# Side-chain replacements in a minibinder against acylphosphatase

The target, acylphosphatase: MKKIRIQVQGRVQGVGFRYTTKLLADRMGIQGSVKNESDGSVTIEAIGEEKQVDAFVEAVKDSPSPSGKVTSTKIQEDPSIKERTSFDVEYGY

The starting binder: GKLKISEKEVEKIADDIIKIKEKNPNADVDEFMEKSPYLQRVVSYVLFEDPERMIILIAVLNGIAKGLIREGEILSHVRTAIEIVLQ

Predicted complex (target, then binder):
């Protein structure tokens, strides 16, 4: 299992980015989470088989939402990411 | 085949959005999609069949989230958006 954190910059809030990321993750067998940050960015935690996680990252870079645009990503492997049984959208701060 | 969604299901989507906004005035497009099952079916279909059409649906939902569409007009805008994205 590969565990990564993806910090996503761009037009990624208010455009359905989190929910469409969940649909993509569910389709690809990726567990984890996605949440908005107060600075306008989005943070994704992704857990899954290495090749599926790598493919998921490439799809995120192209924006799962057609109304969104990803301008940069920062990807860090993080073994401490808590394992999950699903991919969830986070709404609270 | 094409996704079919009834007028009753369209009405339910609009009602879901209204209730979501009542409970959370800051609800956005993602929350509408997450908490309305009939909307989820439309989004899933359009995203994977013809994603460019999704832009119209997201624009309407975002307009609702930002308060640019009055509550009494939500059903009409939702109906029109769904008709366009599913044609």
């Amino acid at each position: 299992m590969k565990k990564i954190r993806i910090q996503v910059q761009g037009r990624v809030q208010g455009v359905g980015f989190r929910y469409t990321t969940k649909l993509l993750a569910d389709r690809m067998g990726i567990q984890g989470s996605v949440k908005n940050e107060s600075d306008g960015s989005v943070t994704i935690e992704a857990i899954g088989e290495e090749k599926q996680v790598d493919a998921f990252v490439e799809a995120v870079k192209d924006s799962p939402s057609p109304s969104g645009k990803v301008t940069s990503t920062k990807i860090q492997e993080d073994p401490s990411i808590k394992e999950r049984t699903s991919f969830d959208v986070e709404y609270g701060y | 085949g094409k996704l079919k969604i009834s007028e009753k299901e369209v009405e339910k989507i609009a009602d879901d959005i209204i209730k979501i906004k009542e409970k959370n005035p800051n609800a956005d497009v993602d929350e509408f999609m997450e908490k309305s099952p009939y909307l989820q079916r439309v989004v899933s279909y359009v995203l994977f069949e013809d994603p460019e059409r999704m832009i119209i649906l997201i624009a309407v939902l975002n307009g609702i989230a930002k308060g640019l569409i009055r509550e009494g007009e939500i059903l009409s805008h939702v109906r029109t958006a769904i008709e366009i994205v599913l044609q």

Every structure and every effect on binding described here comes from computation, not from measurement.

## Trial 1

Q: The starting design is the first incumbent, or best design so far. What does Glu34Ile, in its second helix, do?

A: It is predicted to weaken binding and is dropped. Glu34 rests against target Tyr19 and Tyr91, whereas isoleucine trades Tyr91 for Val89. Binder Asp30 also loses hydrogen bonds to target Phe17 and Tyr91, so part of the cost may arise nearby.

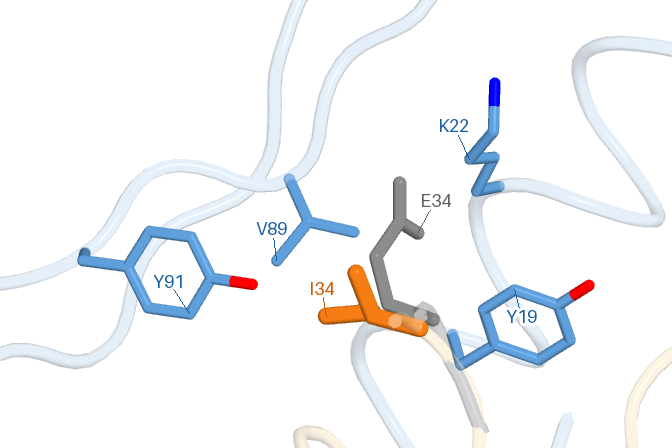
Glu34Ile, with the old side chain gray, the new one orange, and target Tyr19, Lys22, Val89 and Tyr91 blue. Each close-up shows one of several predicted models, with close polar atoms joined by dashes; some don't hold up in repeat predictions, and the text doesn't count them.

## Trial 2

Q: How does Leu47His, in the binder's third helix, compare with the incumbent?

A: Predicted binding is about the same, so leucine stays. Histidine keeps the contacts with target Thr20 and Leu23 but gives up Pro66. Its ring, though more polar, seems an adequate substitute on this surface.

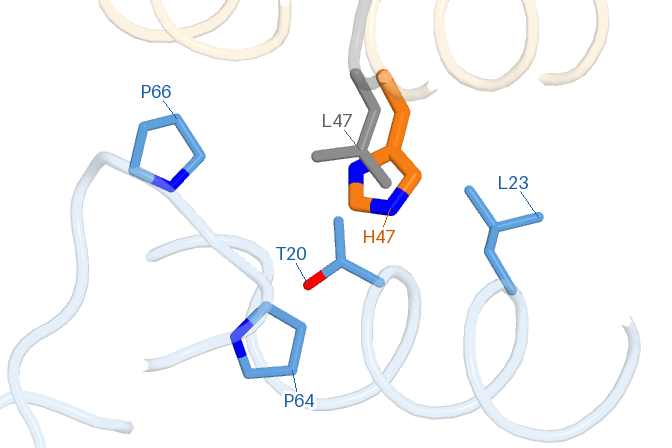
Leu47His beside target Thr20, Leu23, Pro64 and Pro66.

## Trial 3

Q: What follows from Met54Asp in the binder's fourth helix?

A: The replacement is predicted to weaken binding sharply and is rejected. Methionine lies against target Pro66, while the aspartate variant cannot be placed reliably. Burying a charge against proline's nonpolar ring would probably be costly.

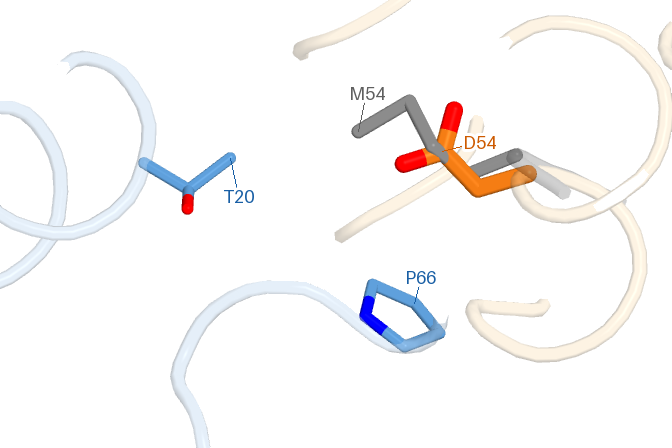
Met54Asp near target Thr20 and Pro66.

## Trial 4

Q: Lys19Glu reverses a charge in the binder's first helix. What is the effect?

A: Binding is predicted to be essentially unchanged, and the incumbent stands. Neither side chain makes lasting contact with the target. A hydrogen bond appears elsewhere, between binder Glu34 and target Tyr91, without evident benefit.

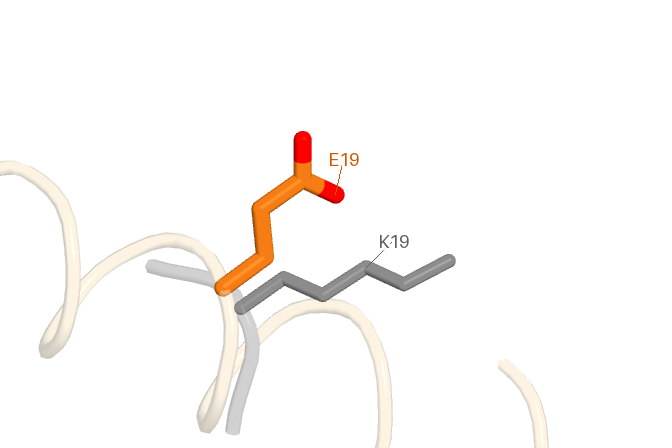
Lys19Glu, with no target residue close enough to draw.

## Trial 5

Q: How does the binder fare with Met33Arg in its second helix?

A: Predicted binding weakens greatly, so methionine remains. Met33 sits against target Tyr19, and with arginine no dependable bound arrangement emerges. A long, charged side chain may fit poorly where a nonpolar one covers the aromatic ring.

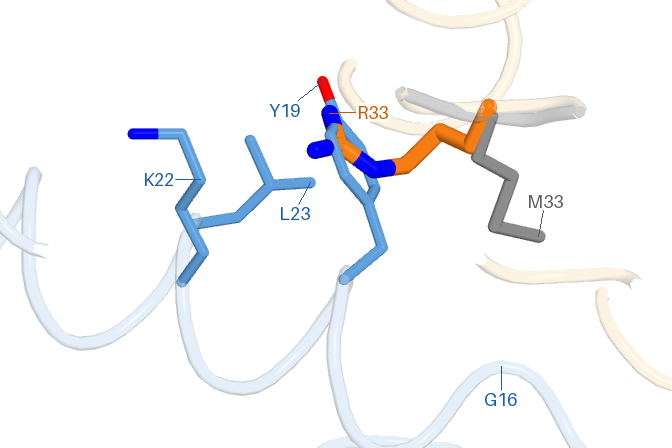
Met33Arg laid onto the incumbent's pose, with target Gly16, Tyr19, Lys22 and Leu23.

## Trial 6

Q: What does Glu34Lys, a charge reversal in the binder's second helix, do?

A: It is predicted to weaken binding and is set aside. Glutamate contacts target Tyr19 and Tyr91, but the lysine variant's placement is uncertain. Repulsion from nearby target Lys22 is one possible cause.

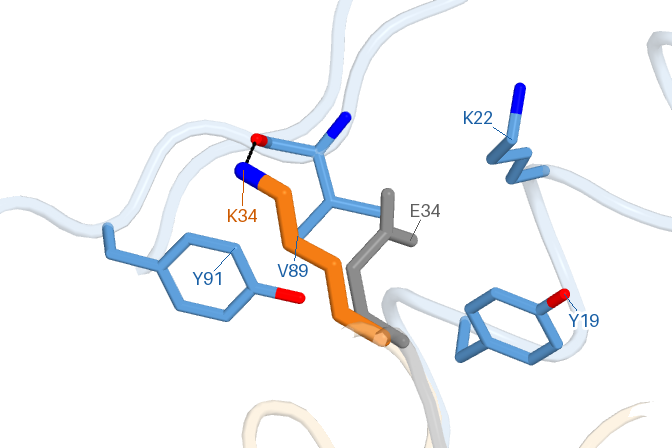
Glu34Lys among target Tyr19, Lys22, Val89 and Tyr91.

## Trial 7

Q: Met33Ile exchanges nonpolar side chains in the binder's second helix. What happens?

A: Binding is expected to weaken, and Met33 again stays. The modelled complex is too uncertain to show whether the contact with target Tyr19 survives. Nonpolar character alone seems insufficient: methionine's flexible reach may matter, and isoleucine is shorter and branched.

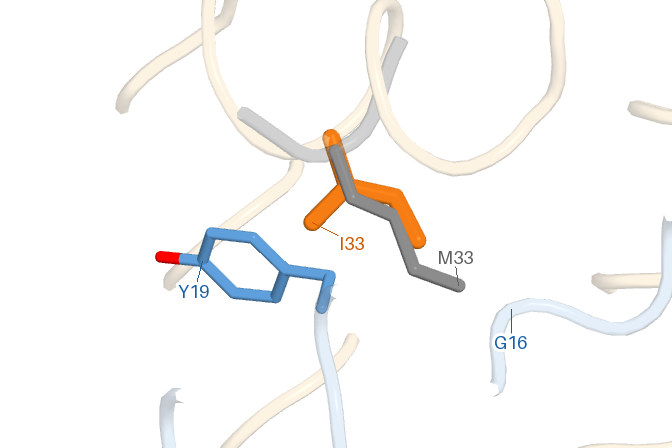
Met33Ile beside target Gly16 and Tyr19.

## Trial 8

Q: What is the result of Asp30Ala in the binder's second helix?

A: This replacement is predicted to weaken binding severely and is discarded. Asp30 touches target Gly16, hydrogen-bonds to the backbone of Phe17, Arg18 and Tyr19, and forms a salt bridge with Arg18. Such a carboxylate suits the exposed backbone amides at the start of a helix. Alanine's methyl group cannot supply those polar bonds, which probably explains why no convincing complex results.

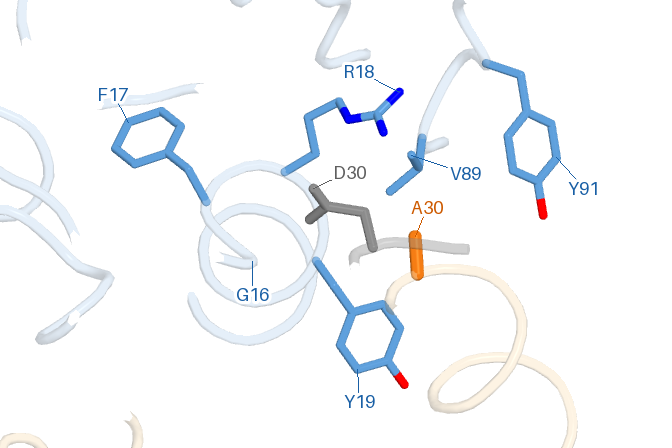
Asp30Ala with target Gly16, Phe17, Arg18, Tyr19, Val89 and Tyr91.

## Trial 9

Q: How does Met54Leu, in the binder's fourth helix, compare with the incumbent?

A: It is predicted to strengthen binding greatly and gives a new incumbent. Leucine meets target Pro66 as methionine does, but binder Ile58 now reaches that proline too, and binder Glu34 hydrogen-bonds to target Tyr91. The more compact, less flexible leucine may let the helix settle closer to the target loop.

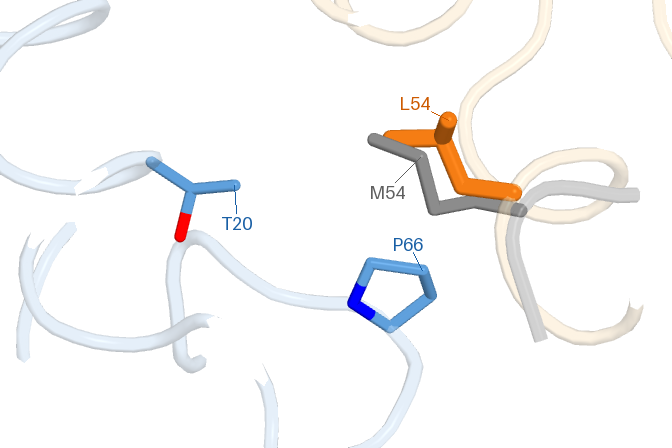
Met54Leu near target Thr20 and Pro66.

## Trial 10

Q: With Leu54 in place, what does Glu34Phe do in the binder's second helix?

A: Predicted binding holds about level, and glutamate is retained. Phenylalanine keeps target Tyr19 and gains Val89, but loses both packing and the hydrogen bond with Tyr91. Isoleucine has the same partners yet weakens predicted binding, so these contacts alone do not explain the difference.

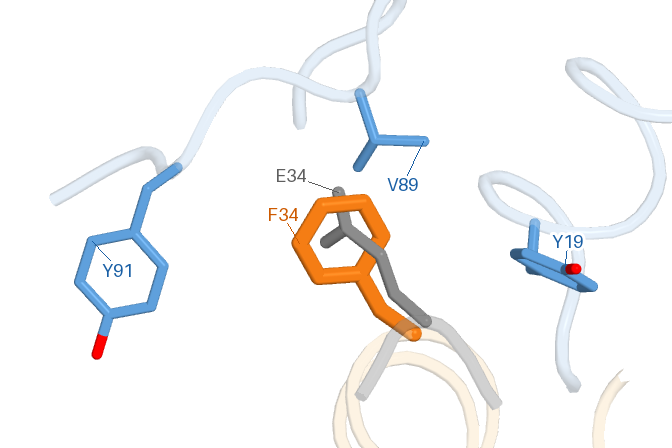
Glu34Phe beside target Tyr19, Val89 and Tyr91.

## Trial 11

Q: What comes of Val43Glu in the binder's third helix?

A: A large weakening of binding is predicted, so valine stays. Val43 is among the binder residues surrounding target Tyr19, and the glutamate variant finds no well-defined position on the target. Extra length and charge probably disrupt a snug nonpolar fit.

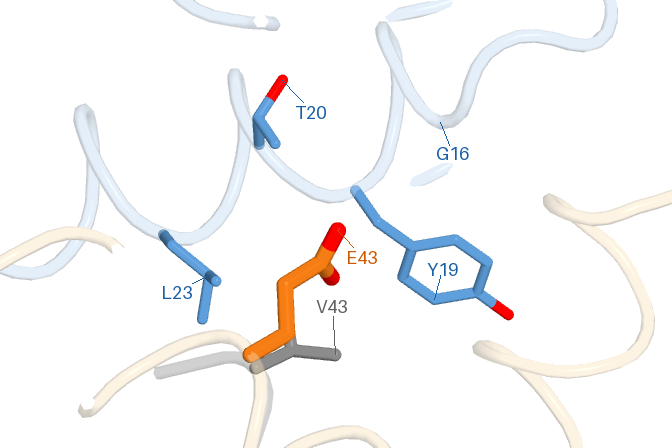
Val43Glu with target Gly16, Tyr19, Thr20 and Leu23.

## Trial 12

Q: Leu47Phe puts an aromatic ring in the binder's third helix. How does it fare?

A: The replacement is predicted to strengthen binding and joins Leu54 in the incumbent. Phenylalanine preserves leucine's contacts with target Thr20 and Leu23 and extends to Pro64. A ring larger and less polar than histidine's plausibly covers this patch better.

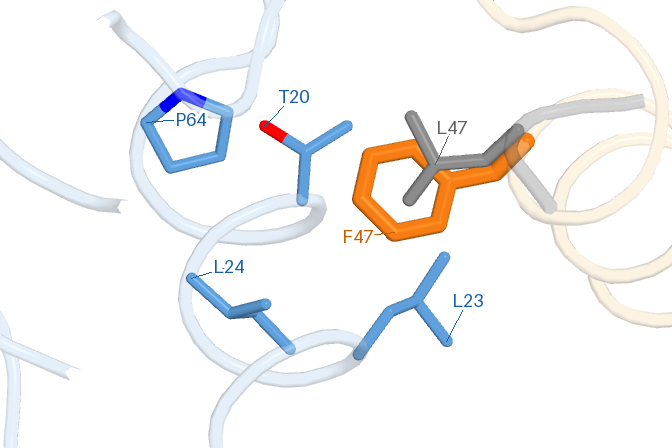
Leu47Phe beside target Thr20, Leu23, Leu24 and Pro64.

## Trial 13

Q: What happens when Glu34Asp shortens an acidic side chain in the binder's second helix?

A: Binding is predicted to strengthen, and Asp34 is carried forward. In the preceding incumbent, Glu34 only rests against target Tyr19 and Tyr91. Aspartate keeps both, adds Val89 and hydrogen-bonds to Tyr91, which binder Lys35 now also touches. The shorter acid may let this target loop draw nearer.

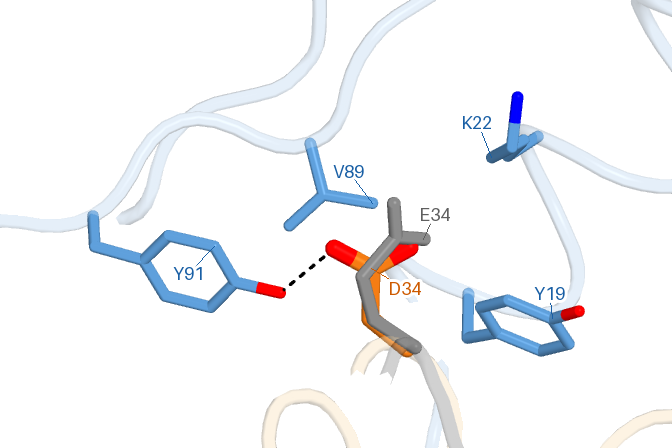
Glu34Asp among target Tyr19, Lys22, Val89 and Tyr91.

## Trial 14

Q: What is the effect of Leu54Phe in the binder's fourth helix?

A: It is predicted to weaken binding markedly, so Leu54 remains. The ring keeps target Pro66 and adds Thr20, and binder Phe47 and Pro51 gain contacts too. However, binder Ile58 leaves target Pro66, and binder Val29 leaves target Gly16. The bulk may shift the whole fit, a cost that new contacts need not repay.

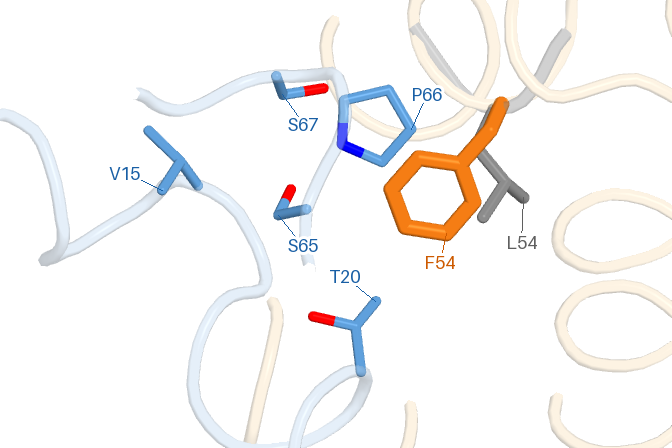
Leu54Phe with target Val15, Thr20, Ser65, Pro66 and Ser67.

## Trial 15

Q: Ile55Ala trims a side chain in the binder's fourth helix. What follows?

A: No appreciable change in binding is predicted, and the incumbent keeps isoleucine. Alanine still touches target Pro66, suggesting that the rest of the larger side chain contributes little.

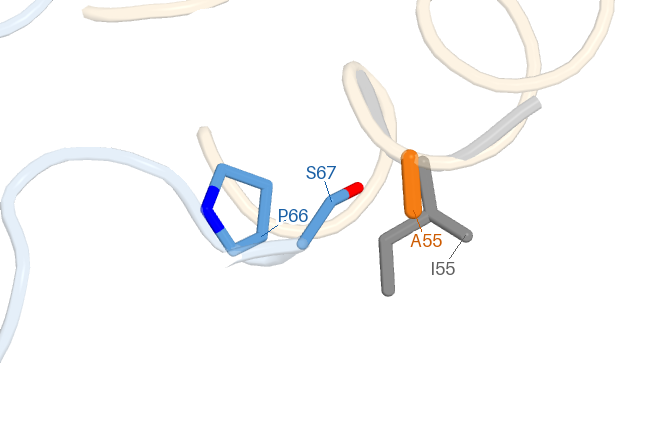
Ile55Ala near target Pro66 and Ser67.

## Trial 16

Q: What happens when Asp30Glu lengthens an acidic side chain in the binder's second helix?

A: Predicted binding weakens sharply, and Asp30 stays. Glutamate retains the salt bridge to target Arg18, but its hydrogen bonds to the target backbone shift from Phe17–Tyr19 to Gly16–Arg18. Binder Val29, Asp34 and Lys35 lose contact with target Gly16, Val89 and Tyr91, respectively. The extra methylene probably displaces the binder helix.

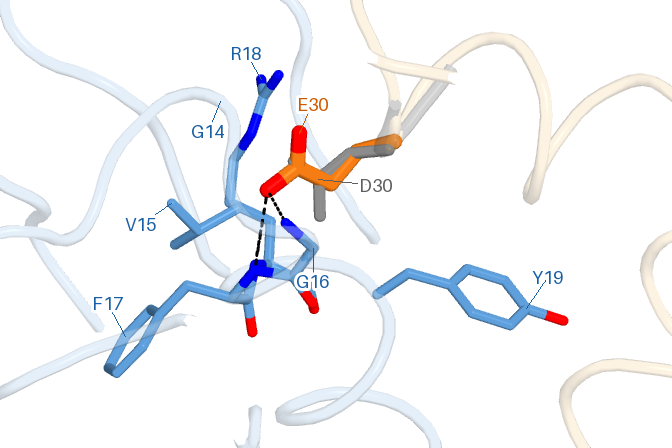
Asp30Glu alongside target Gly14 through Tyr19.

## Trial 17

Q: How does Val10Ala, in the binder's first helix, compare with the incumbent?

A: Computed binding is much the same, so the replacement is not adopted. Neither residue consistently touches the target. Binder Phe47 picks up target Leu24, to no clear effect.

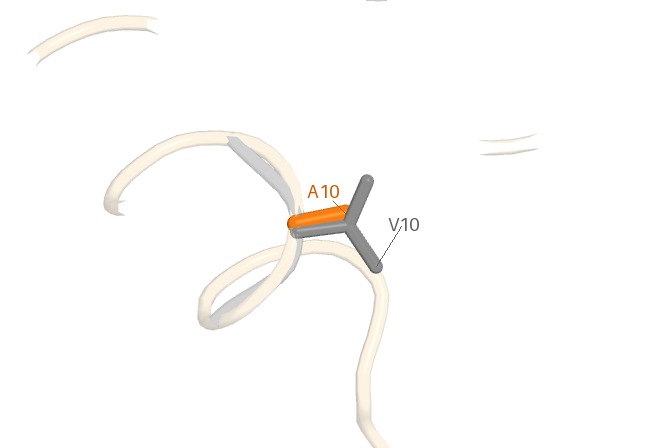
Val10Ala, with no target residue near enough to show.

## Trial 18

Q: What does Asp30Lys do in the binder's second helix?

A: It is predicted to weaken binding greatly and is rejected. No trustworthy bound structure emerges. Lysine cannot accept the backbone hydrogen bonds that aspartate does, and it would probably repel target Arg18, aspartate's salt-bridge partner.

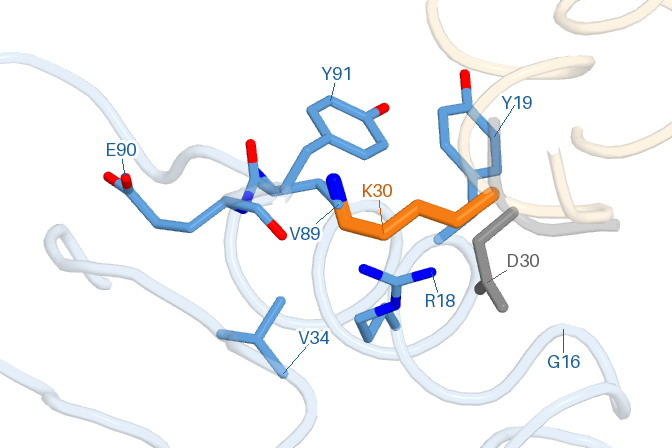
Asp30Lys laid onto the incumbent's pose, with target residues including Gly16, Arg18, Tyr19 and Tyr91.

## Trial 19

Q: How does the binder fare with Phe48Lys in its third helix?

A: Binding is predicted to weaken, so phenylalanine is kept. Its ring lies against target Leu23 and Arg27, whereas lysine holds no stable contact. Lost nonpolar packing is the likely cause, perhaps compounded by a positive charge near Arg27.

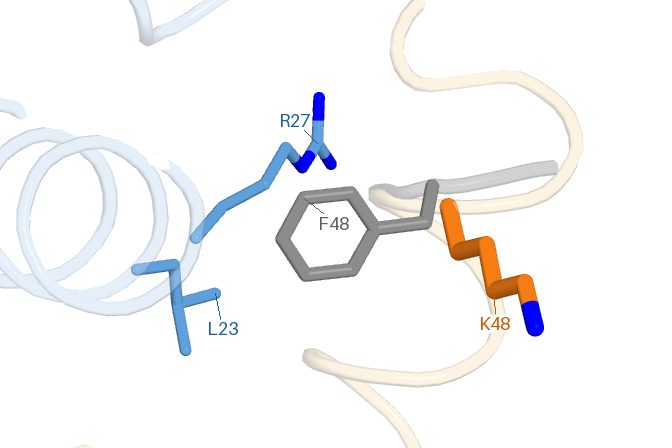
Phe48Lys beside target Leu23 and Arg27.

## The resulting design and what the target favors

The best design of the series carries Met54Leu, Leu47Phe and Glu34Asp. Its interface is modelled with confidence, and it is predicted to bind far more strongly than the starting binder.

Its sequence: GKLKISEKEVEKIADDIIKIKEKNPNADVDEFMDKSPYLQRVVSYVFFEDPERLIILIAVLNGIAKGLIREGEILSHVRTAIEIVLQ

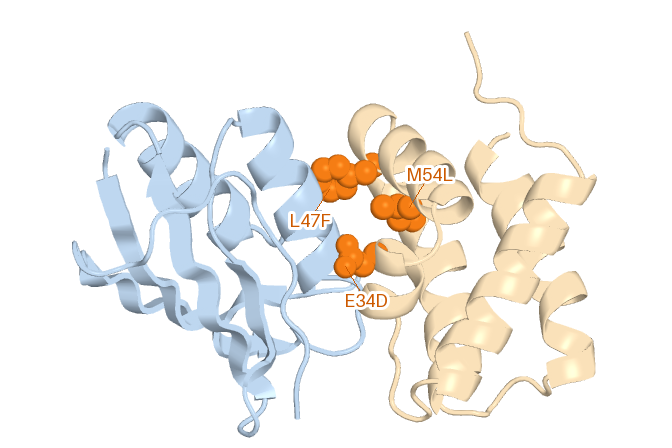
The whole complex, with the target pale blue, the binder pale orange and the side chains that differ from the start as orange spheres.

The predictions favor aspartate at binder position 30, where it meets the backbone of target Phe17 to Tyr19 and the charge of Arg18. Both length and charge appear to matter, since alanine, lysine and even glutamate carry large penalties. Around target Tyr19, they favor binder Met33 and Val43, with a short acid at position 34 reaching target Val89 and Tyr91.

Elsewhere, the preference is for nonpolar side chains of fitting size: phenylalanines at binder positions 47 and 48 over target Leu23 and its neighbors, and leucine at 54 against target Pro66. Binder positions 10, 19 and 55 tolerate the replacements tried. On these predictions, a binder should avoid charges at its packing positions 33, 43, 48 and 54, isoleucine at 33 or 34, lysine at 34, and a ring as bulky as phenylalanine at 54.